A lone arginine stands out among the hydrophobic and acidic residues of this site on pancreas/duodenum homeobox protein 1 from Desulfovibrionales. All structures and outcomes here come from computational prediction, and none is measured in a laboratory.

The target, possibly one domain of the protein: MQAVFTPEVLEQIFPPERSHDFFEALYGDADDAAFDIQMGFAGANGEKVQFQFLLVQRPGKCLACNLTYGLPAVFSRHPVINIRKIVEEVADTLDLPASRLQWKLGQTEPRSHDLHAIPLTITIQPE

The starting binder, a nanobody: EVQLVESGGGVVQPGGSLRLSCAASGFTFKFFNYYWYRQAAGIERELIASIDFTGDTEYVDSVKGRFTISRDNSENTMYLQMNSLRAEDTGLYYCASEVFVALPGRIVPKTYWGQGTLVTVSS

Computed backbone of the complex, before any changes:
Amino acid sequence: MQAVFTPEVLEQIFPPERSHDFFEALYGDADDAAFDIQMGFAGANGEKVQFQFLLVQRPGKCLACNLTYGLPAVFSRHPVINIRKIVEEVADTLDLPASRLQWKLGQTEPRSHDLHAIPLTITIQPE
Amino acid sequence: EVQLVESGGGVVQPGGSLRLSCAASGFTFKFFNYYWYRQAAGIERELIASIDFTGDTEYVDSVKGRFTISRDNSENTMYLQMNSLRAEDTGLYYCASEVFVALPGRIVPKTYWGQGTLVTVSS
Repeated sequence: MQAVFTPEVLEQIFPPERSHDFFEALYGDADDAAFDIQMGFAGANGEKVQFQFLLVQRPGKCLACNLTYGLPAVFSRHPVINIRKIVEEVADTLDLPASRLQWKLGQTEPRSHDLHAIPLTITIQPE
Repeated sequence: EVQLVESGGGVVQPGGSLRLSCAASGFTFKFFNYYWYRQAAGIERELIASIDFTGDTEYVDSVKGRFTISRDNSENTMYLQMNSLRAEDTGLYYCASEVFVALPGRIVPKTYWGQGTLVTVSS
């Protein structure tokens, strides 16, 4: 399962507009956000496909000043992030029924001062 | 101030139809999920239909094929079209939405409810 999830495919699944809409819903103005949200591919191993939400600091902003460690709980339920829809689109890309996919968000991982990540693990069930 | 207001309830005969409305104000309507609940006398409030941010819908089995939830983002209004009404559909119908609020140091969910609109199905 190599390069099925190209940057172009991931941008179709989670376009920049989704990040903009999330912050507009939260703050009323997306320009108030300290970072942007992107979807990335982190690899596949057996029945597990590893994705991540990349929280990319905007120039002149402070990512660490924002409560990114609380975001996994928010992302799991937020209508604009809409994990269920992401999983459906991943299933379509794999040519599988969405009922065979389970998902789990990990805790926020600080990768650098300007980049945090939230792991999204999708597990393909047998049959 | 966030506000949800239901309307469209009334008395109808079995087999009849009603359309409920839920008007929202005080937030950006298009970014949220919306829900219809109903409460019969002496029974706990139950979720019967939902419509998400993208327009995808879900229904409980007892209303599938008879009820249709929809949303009009330009009018900031959600609807429930109820067809083939039965006596057991009688009750108070509530709309609801879960809104995420940014507080200092955290983001929290808050559920907003309408006041309810009464639907009575009787011959």

Numbering runs sequentially along each chain, without an antibody scheme. Every substitution is in the binder, and each mutant is built on and compared with the best design so far, called the reference.

What does p.Phe32Tyr do in CDR1?

Phe32 rests against the target's Ala25. The mutant scores above the starting design and becomes the reference. Tyr32 keeps that contact, reaches target Pro79 and hydrogen-bonds to the Ala25 backbone, so its hydroxyl probably anchors a ring that already fits.

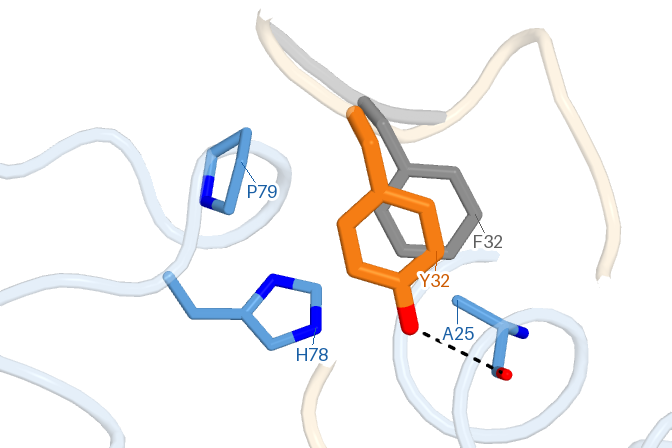
The p.Phe32Tyr substitution, with the old side chain gray, the new one orange, and target Ala25, His78 and Pro79 blue. Dashes in these pictures mark polar contacts in a single prediction; only those that persist from model to model count as bonds in the text.

How does p.Thr28Val fare in the same loop?

Thr28 only grazes target Glu24. The mutant scores level with the reference and is set aside. Valine brushes target Glu24, Ala25 and Gly28, apparently too lightly to matter.

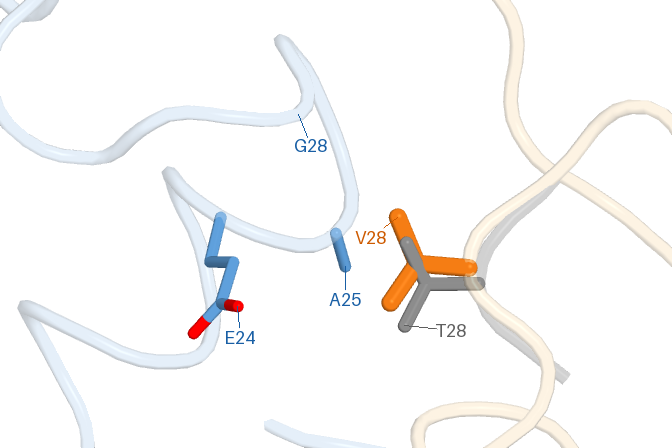
The p.Thr28Val substitution beside target Glu24, Ala25 and Gly28.

What if p.Thr28Val comes with p.Phe31Tyr and p.Ala102Pro?

Besides Thr28's light touch, Phe31 in CDR1 covers target Asp21, Glu24, Ala25 and Val80, while Ala102 in CDR3 meets target Leu26 and Tyr27. The trio is expected to enhance affinity and is carried forward. Tyr31 retains the packing and adds hydrogen bonds to both acids, Pro102 keeps alanine's partners, and Val28 stays peripheral. The new bonds or a stiffer CDR3 could be responsible, but neither is tested alone.

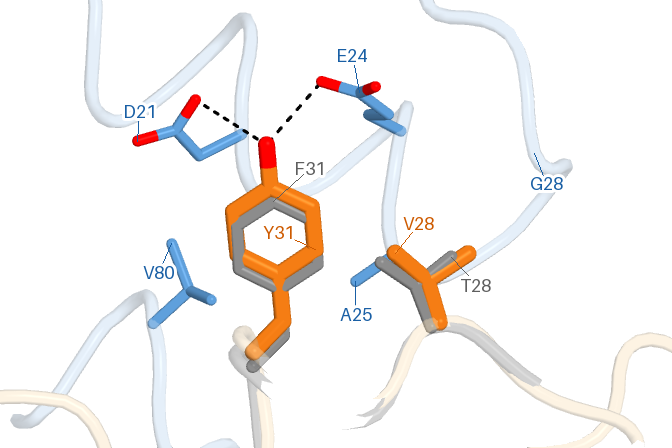
The p.Phe31Tyr and p.Thr28Val substitutions with target Asp21, Glu24, Ala25, Gly28 and Val80.

What follows from pairing p.Tyr31Phe with p.Glu98Tyr?

Tyr31 bonds to the target's Asp21 and Glu24, and Glu98 in CDR3 forms a salt bridge with its Arg77. This mutant scores below the reference and is dropped. Those polar links vanish, leaving only packing at both positions. Binder Ile107 gains contact with target Leu67, while binder Pro109 leaves Arg77. Losing the hydroxyl, the charge pair or both may explain the decline.

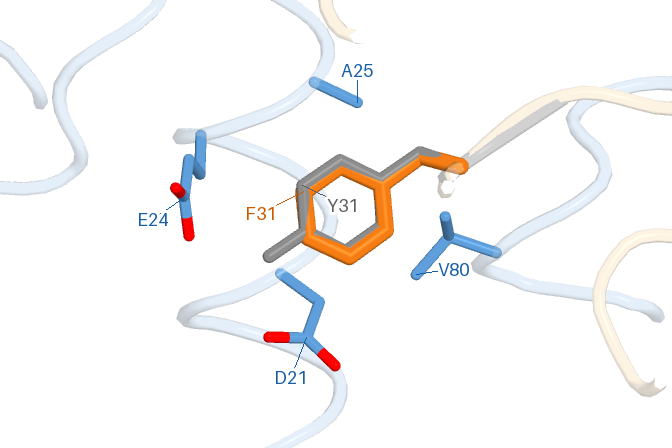
The p.Tyr31Phe substitution against target Asp21, Glu24, Ala25 and Val80.

What is the effect of p.Asn33Ile in CDR1?

Asn33 lies against target Pro79. Replacing it is expected to reduce affinity, so asparagine stays. Isoleucine touches the same proline, and the contacts do not explain the difference.

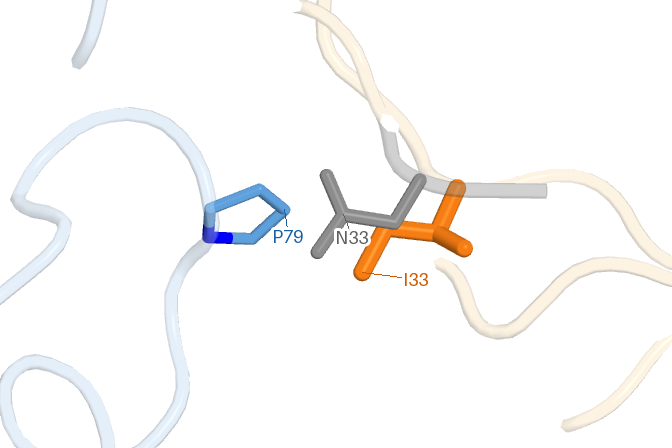
The p.Asn33Ile substitution next to target Pro79.

How does CDR2 respond to p.Asp52Ser?

Asp52 has no lasting contact with the target. Predicted affinity is essentially unchanged, and the reference stands. Serine finds no partner either, suggesting that this charge matters little to the interface.

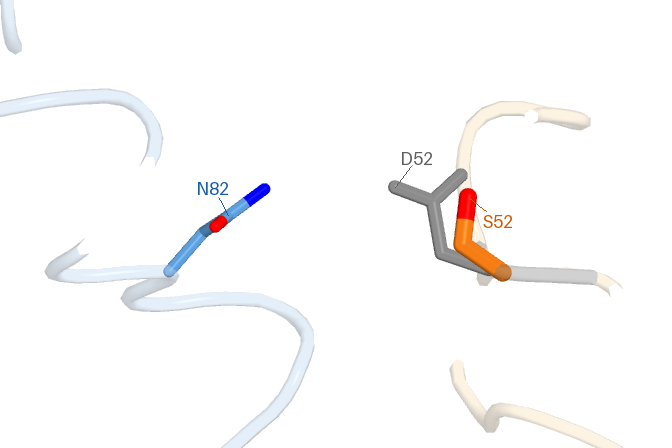
The p.Asp52Ser substitution, with target Asn82 in view.

What happens with p.Tyr32Leu, p.Pro102Arg and p.Arg106Lys together?

Tyr32 engages target Ala25 and Pro79, Pro102 sits on target Leu26 and Tyr27, and Arg106 in CDR3 skims target Leu67. The mutant scores far below the reference and is discarded. It cannot be placed reliably on the target. Removing tyrosine's backbone bond or bringing a charge to a hydrophobic patch are plausible causes that cannot be separated here.

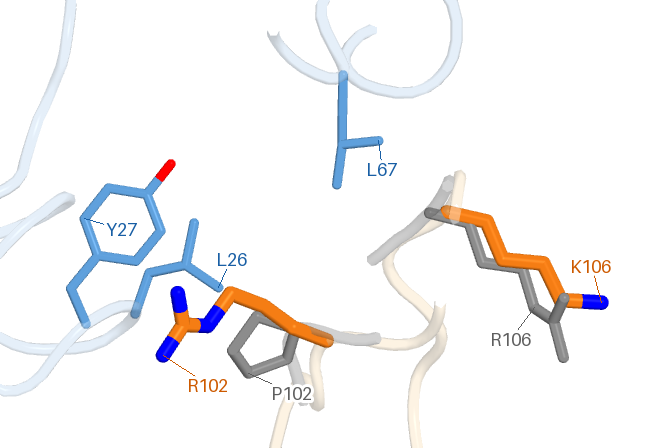
The p.Pro102Arg and p.Arg106Lys substitutions with target Leu26, Tyr27 and Leu67.

What comes of p.Phe53Tyr in CDR2?

Phe53 presses against target Pro79 and Val80. The mutant scores about the same as the reference, which keeps phenylalanine. Tyrosine preserves the packing and hydrogen-bonds to target Asp21, but that bond may only repay the cost of displacing water.

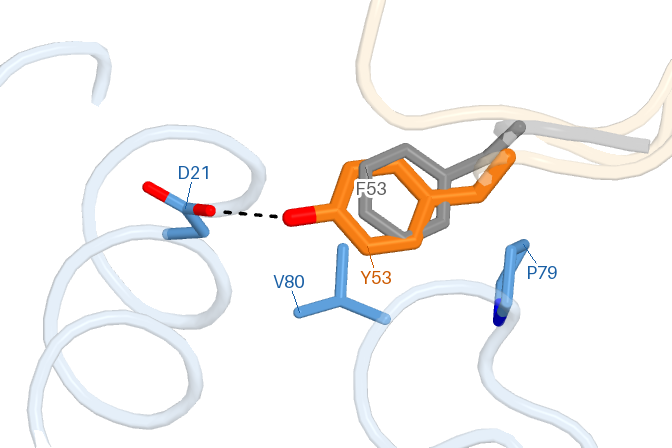
The p.Phe53Tyr substitution near target Asp21, Pro79 and Val80.

How do p.Tyr31Asn and p.Tyr32Val fare as a pair?

Between them, these tyrosines hydrogen-bond to target Asp21, Glu24 and Ala25 and cover Pro79 and Val80. The change is expected to reduce affinity sharply and is not kept. No dependable bound arrangement emerges, probably because the shorter side chains cannot span the target's helix and neighbouring loop.

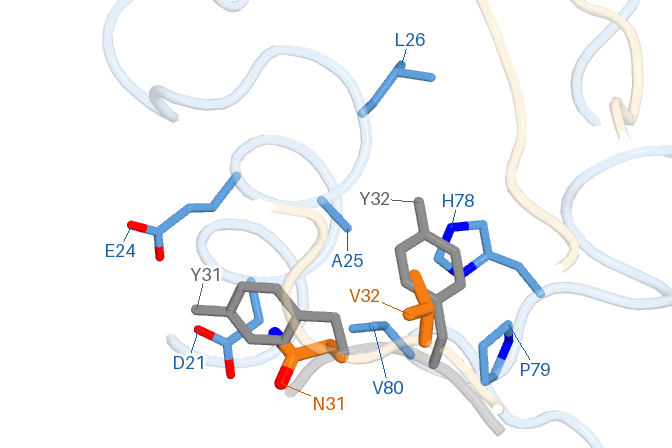
The p.Tyr31Asn and p.Tyr32Val substitutions facing target residues including Asp21, Glu24, Ala25, Pro79 and Val80.

What about p.Tyr31Asp alone?

Tyr31 lies over target Ala25 and Val80 while bonding to the two acids. The mutant scores far below the reference, so tyrosine remains. The complex is too uncertain to show new contacts, but aspartate likely both forfeits the ring's packing and repels target Asp21 and Glu24.

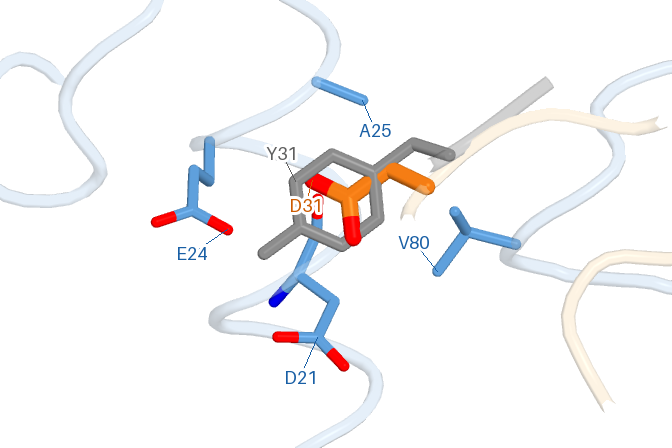
The p.Tyr31Asp substitution with target Asp21, Glu24, Ala25 and Val80.

What does p.Phe100Gln do in CDR3?

Phe100 nestles among target Val74, Arg77, His78 and Pro79. A large reduction in affinity is expected, and the reference holds. Glutamine retains only Val74 and His78. Salt bridges appear from binder Asp56 and Glu58 to target Lys85 and Arg84, respectively, yet apparently cannot make up for the ring's broad nonpolar surface.

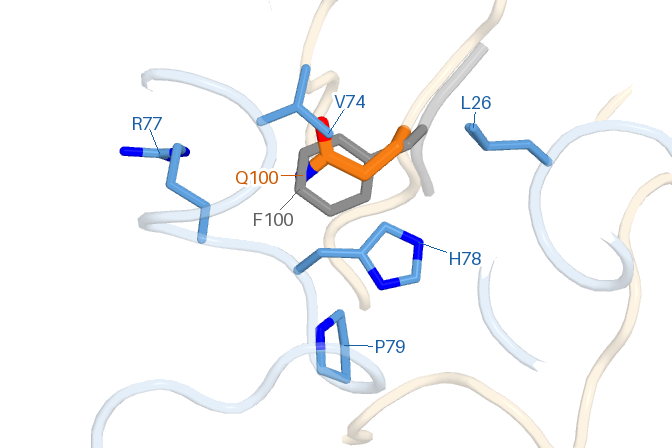
The p.Phe100Gln substitution amid target Leu26, Val74, Arg77, His78 and Pro79.

Where does combining p.Tyr31His, p.Phe53Tyr and p.Ile107Leu lead?

Tyr31 holds the target's acids, Phe53 meets its Pro79 and Val80, and Ile107 in CDR3 contacts its Leu26 and Val74. Scoring far below the reference, the mutant is abandoned. It has no trustworthy docked position. Since p.Phe53Tyr is neutral alone, suspicion falls on histidine's shorter reach, leucine's different branching or both.

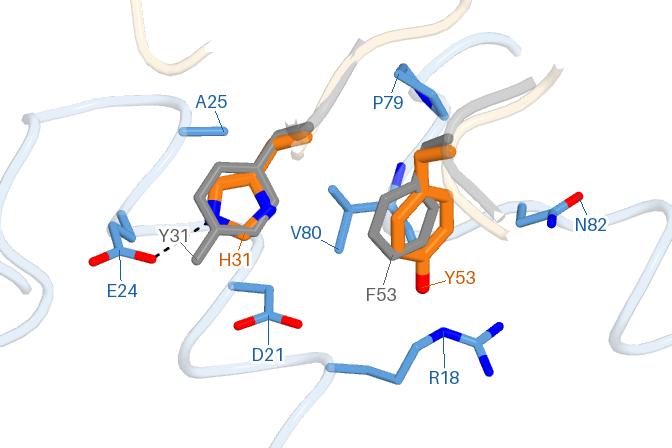
The p.Tyr31His and p.Phe53Tyr substitutions with target residues including Asp21, Glu24, Pro79 and Val80.

How does CDR3 take p.Pro104Gly with p.Lys110Gly?

Neither original residue touches the target consistently. The pair is expected to enhance affinity and enters the reference. Gly104 just brushes target Leu67, and Gly110 has no steady partner, so contacts explain little. Perhaps the flexible glycines let the loop settle more comfortably.

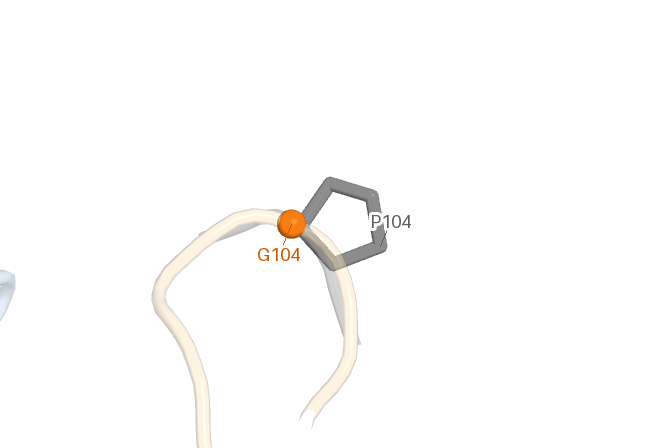
The p.Pro104Gly substitution, with no target residue near enough to draw.

What does p.Val28His bring to CDR1?

Val28 now rests on target Ala25. The mutant scores on a par with the reference, and valine stays. Histidine packs against target Ala25 and Gly28 and bonds to the latter's backbone, while binder Tyr31 loses its hydrogen bonds to the acids. Gain and loss may cancel.

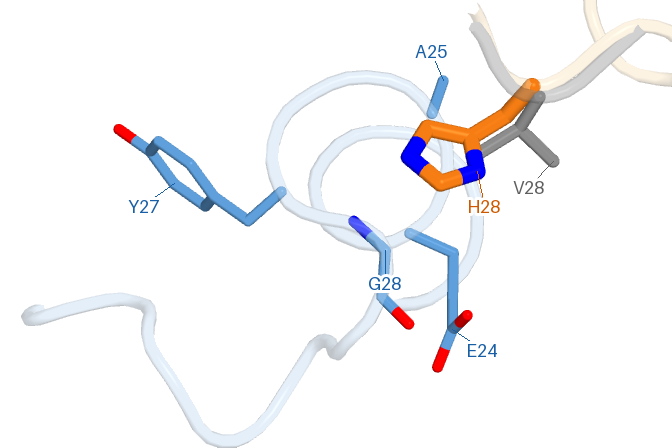
The p.Val28His substitution beside target Glu24, Ala25, Tyr27 and Gly28.

What results from p.Thr54Gly, p.Thr57Ile and p.Thr111Ile?

These threonines, the first two in CDR2 and the other in CDR3, lack stable target contacts. The mutant scores above the reference and replaces it. The new residues make no stable contacts either, leaving the gain unexplained, although an effect on loop shape is conceivable.

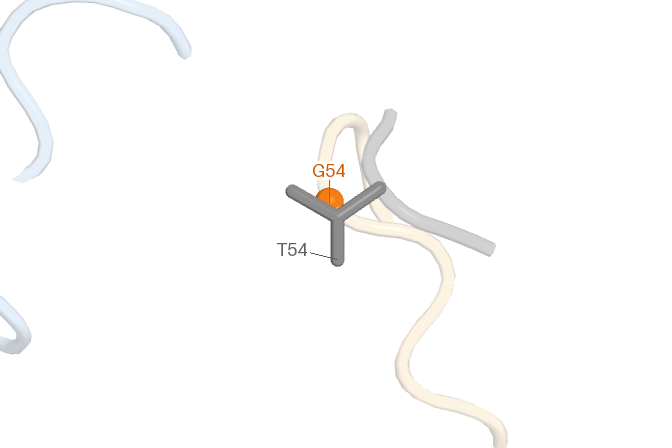
The p.Thr54Gly substitution, with no target residue within drawing range.

How do p.Phe100Leu, p.Gly104Asn and p.Ile107Met fare in CDR3?

Phe100 contacts target Val74, Arg77, His78 and Pro79, Ile107 meets target Leu26 and Val74, and Gly104 has no regular partner. The combination is expected to reduce affinity greatly and is rejected. No convincing complex is predicted. Loss of the ring would fit the result of p.Phe100Gln, though the other substitutions may contribute.

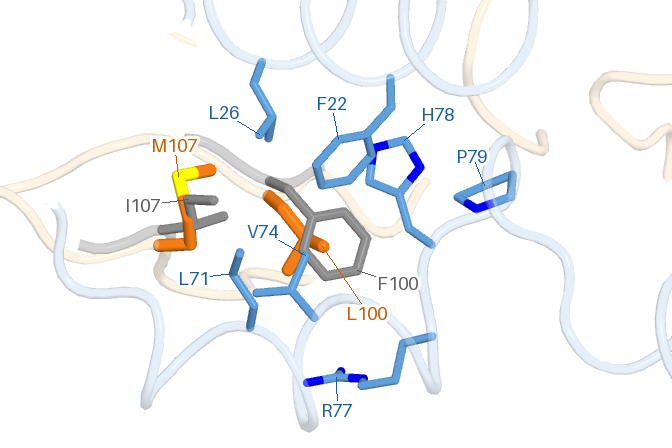
The p.Phe100Leu and p.Ile107Met substitutions among target residues including Leu26, Val74, Arg77 and His78.

Which design is best overall?

It carries p.Thr28Val, p.Phe31Tyr, p.Phe32Tyr, p.Thr54Gly, p.Thr57Ile, p.Ala102Pro, p.Pro104Gly, p.Lys110Gly and p.Thr111Ile. It scores far above the start, and its interface is predicted with confidence.

Its sequence: EVQLVESGGGVVQPGGSLRLSCAASGFVFKYYNYYWYRQAAGIERELIASIDFGGDIEYVDSVKGRFTISRDNSENTMYLQMNSLRAEDTGLYYCASEVFVPLGGRIVPGIYWGQGTLVTVSS

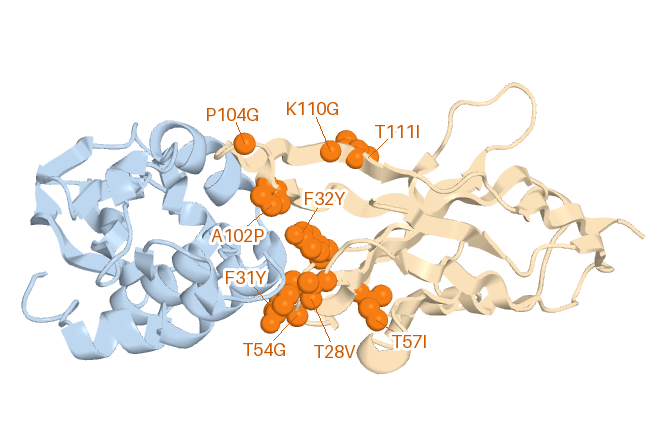
The final complex, with the target pale blue, the binder pale orange and side chains that differ from the start as orange spheres.

What does this target want from a binder?

The predictions favor an aromatic core. In CDR1, tyrosine at 31 combines packing with hydrogen bonds to target Asp21 and Glu24, and tyrosine at 32 links the target's Ala25 backbone to its Pro79. In CDR3, phenylalanine at 100 covers target Val74 and Arg77 through Pro79.

Around that core, the favored binder keeps Asn33 and an aromatic residue at 53 against target Pro79, and Glu98 opposite target Arg77. Its nonpolar Pro102 and Ile107 lie by target Leu26, although positions 98, 102 and 107 are only varied alongside others. Groups of loop substitutions with little target contact can also help, whereas an added hydrogen bond does not always do so.

The predictions argue against an acid at binder position 31, isoleucine at 33, glutamine at 100, and combinations that trade the central rings for smaller side chains.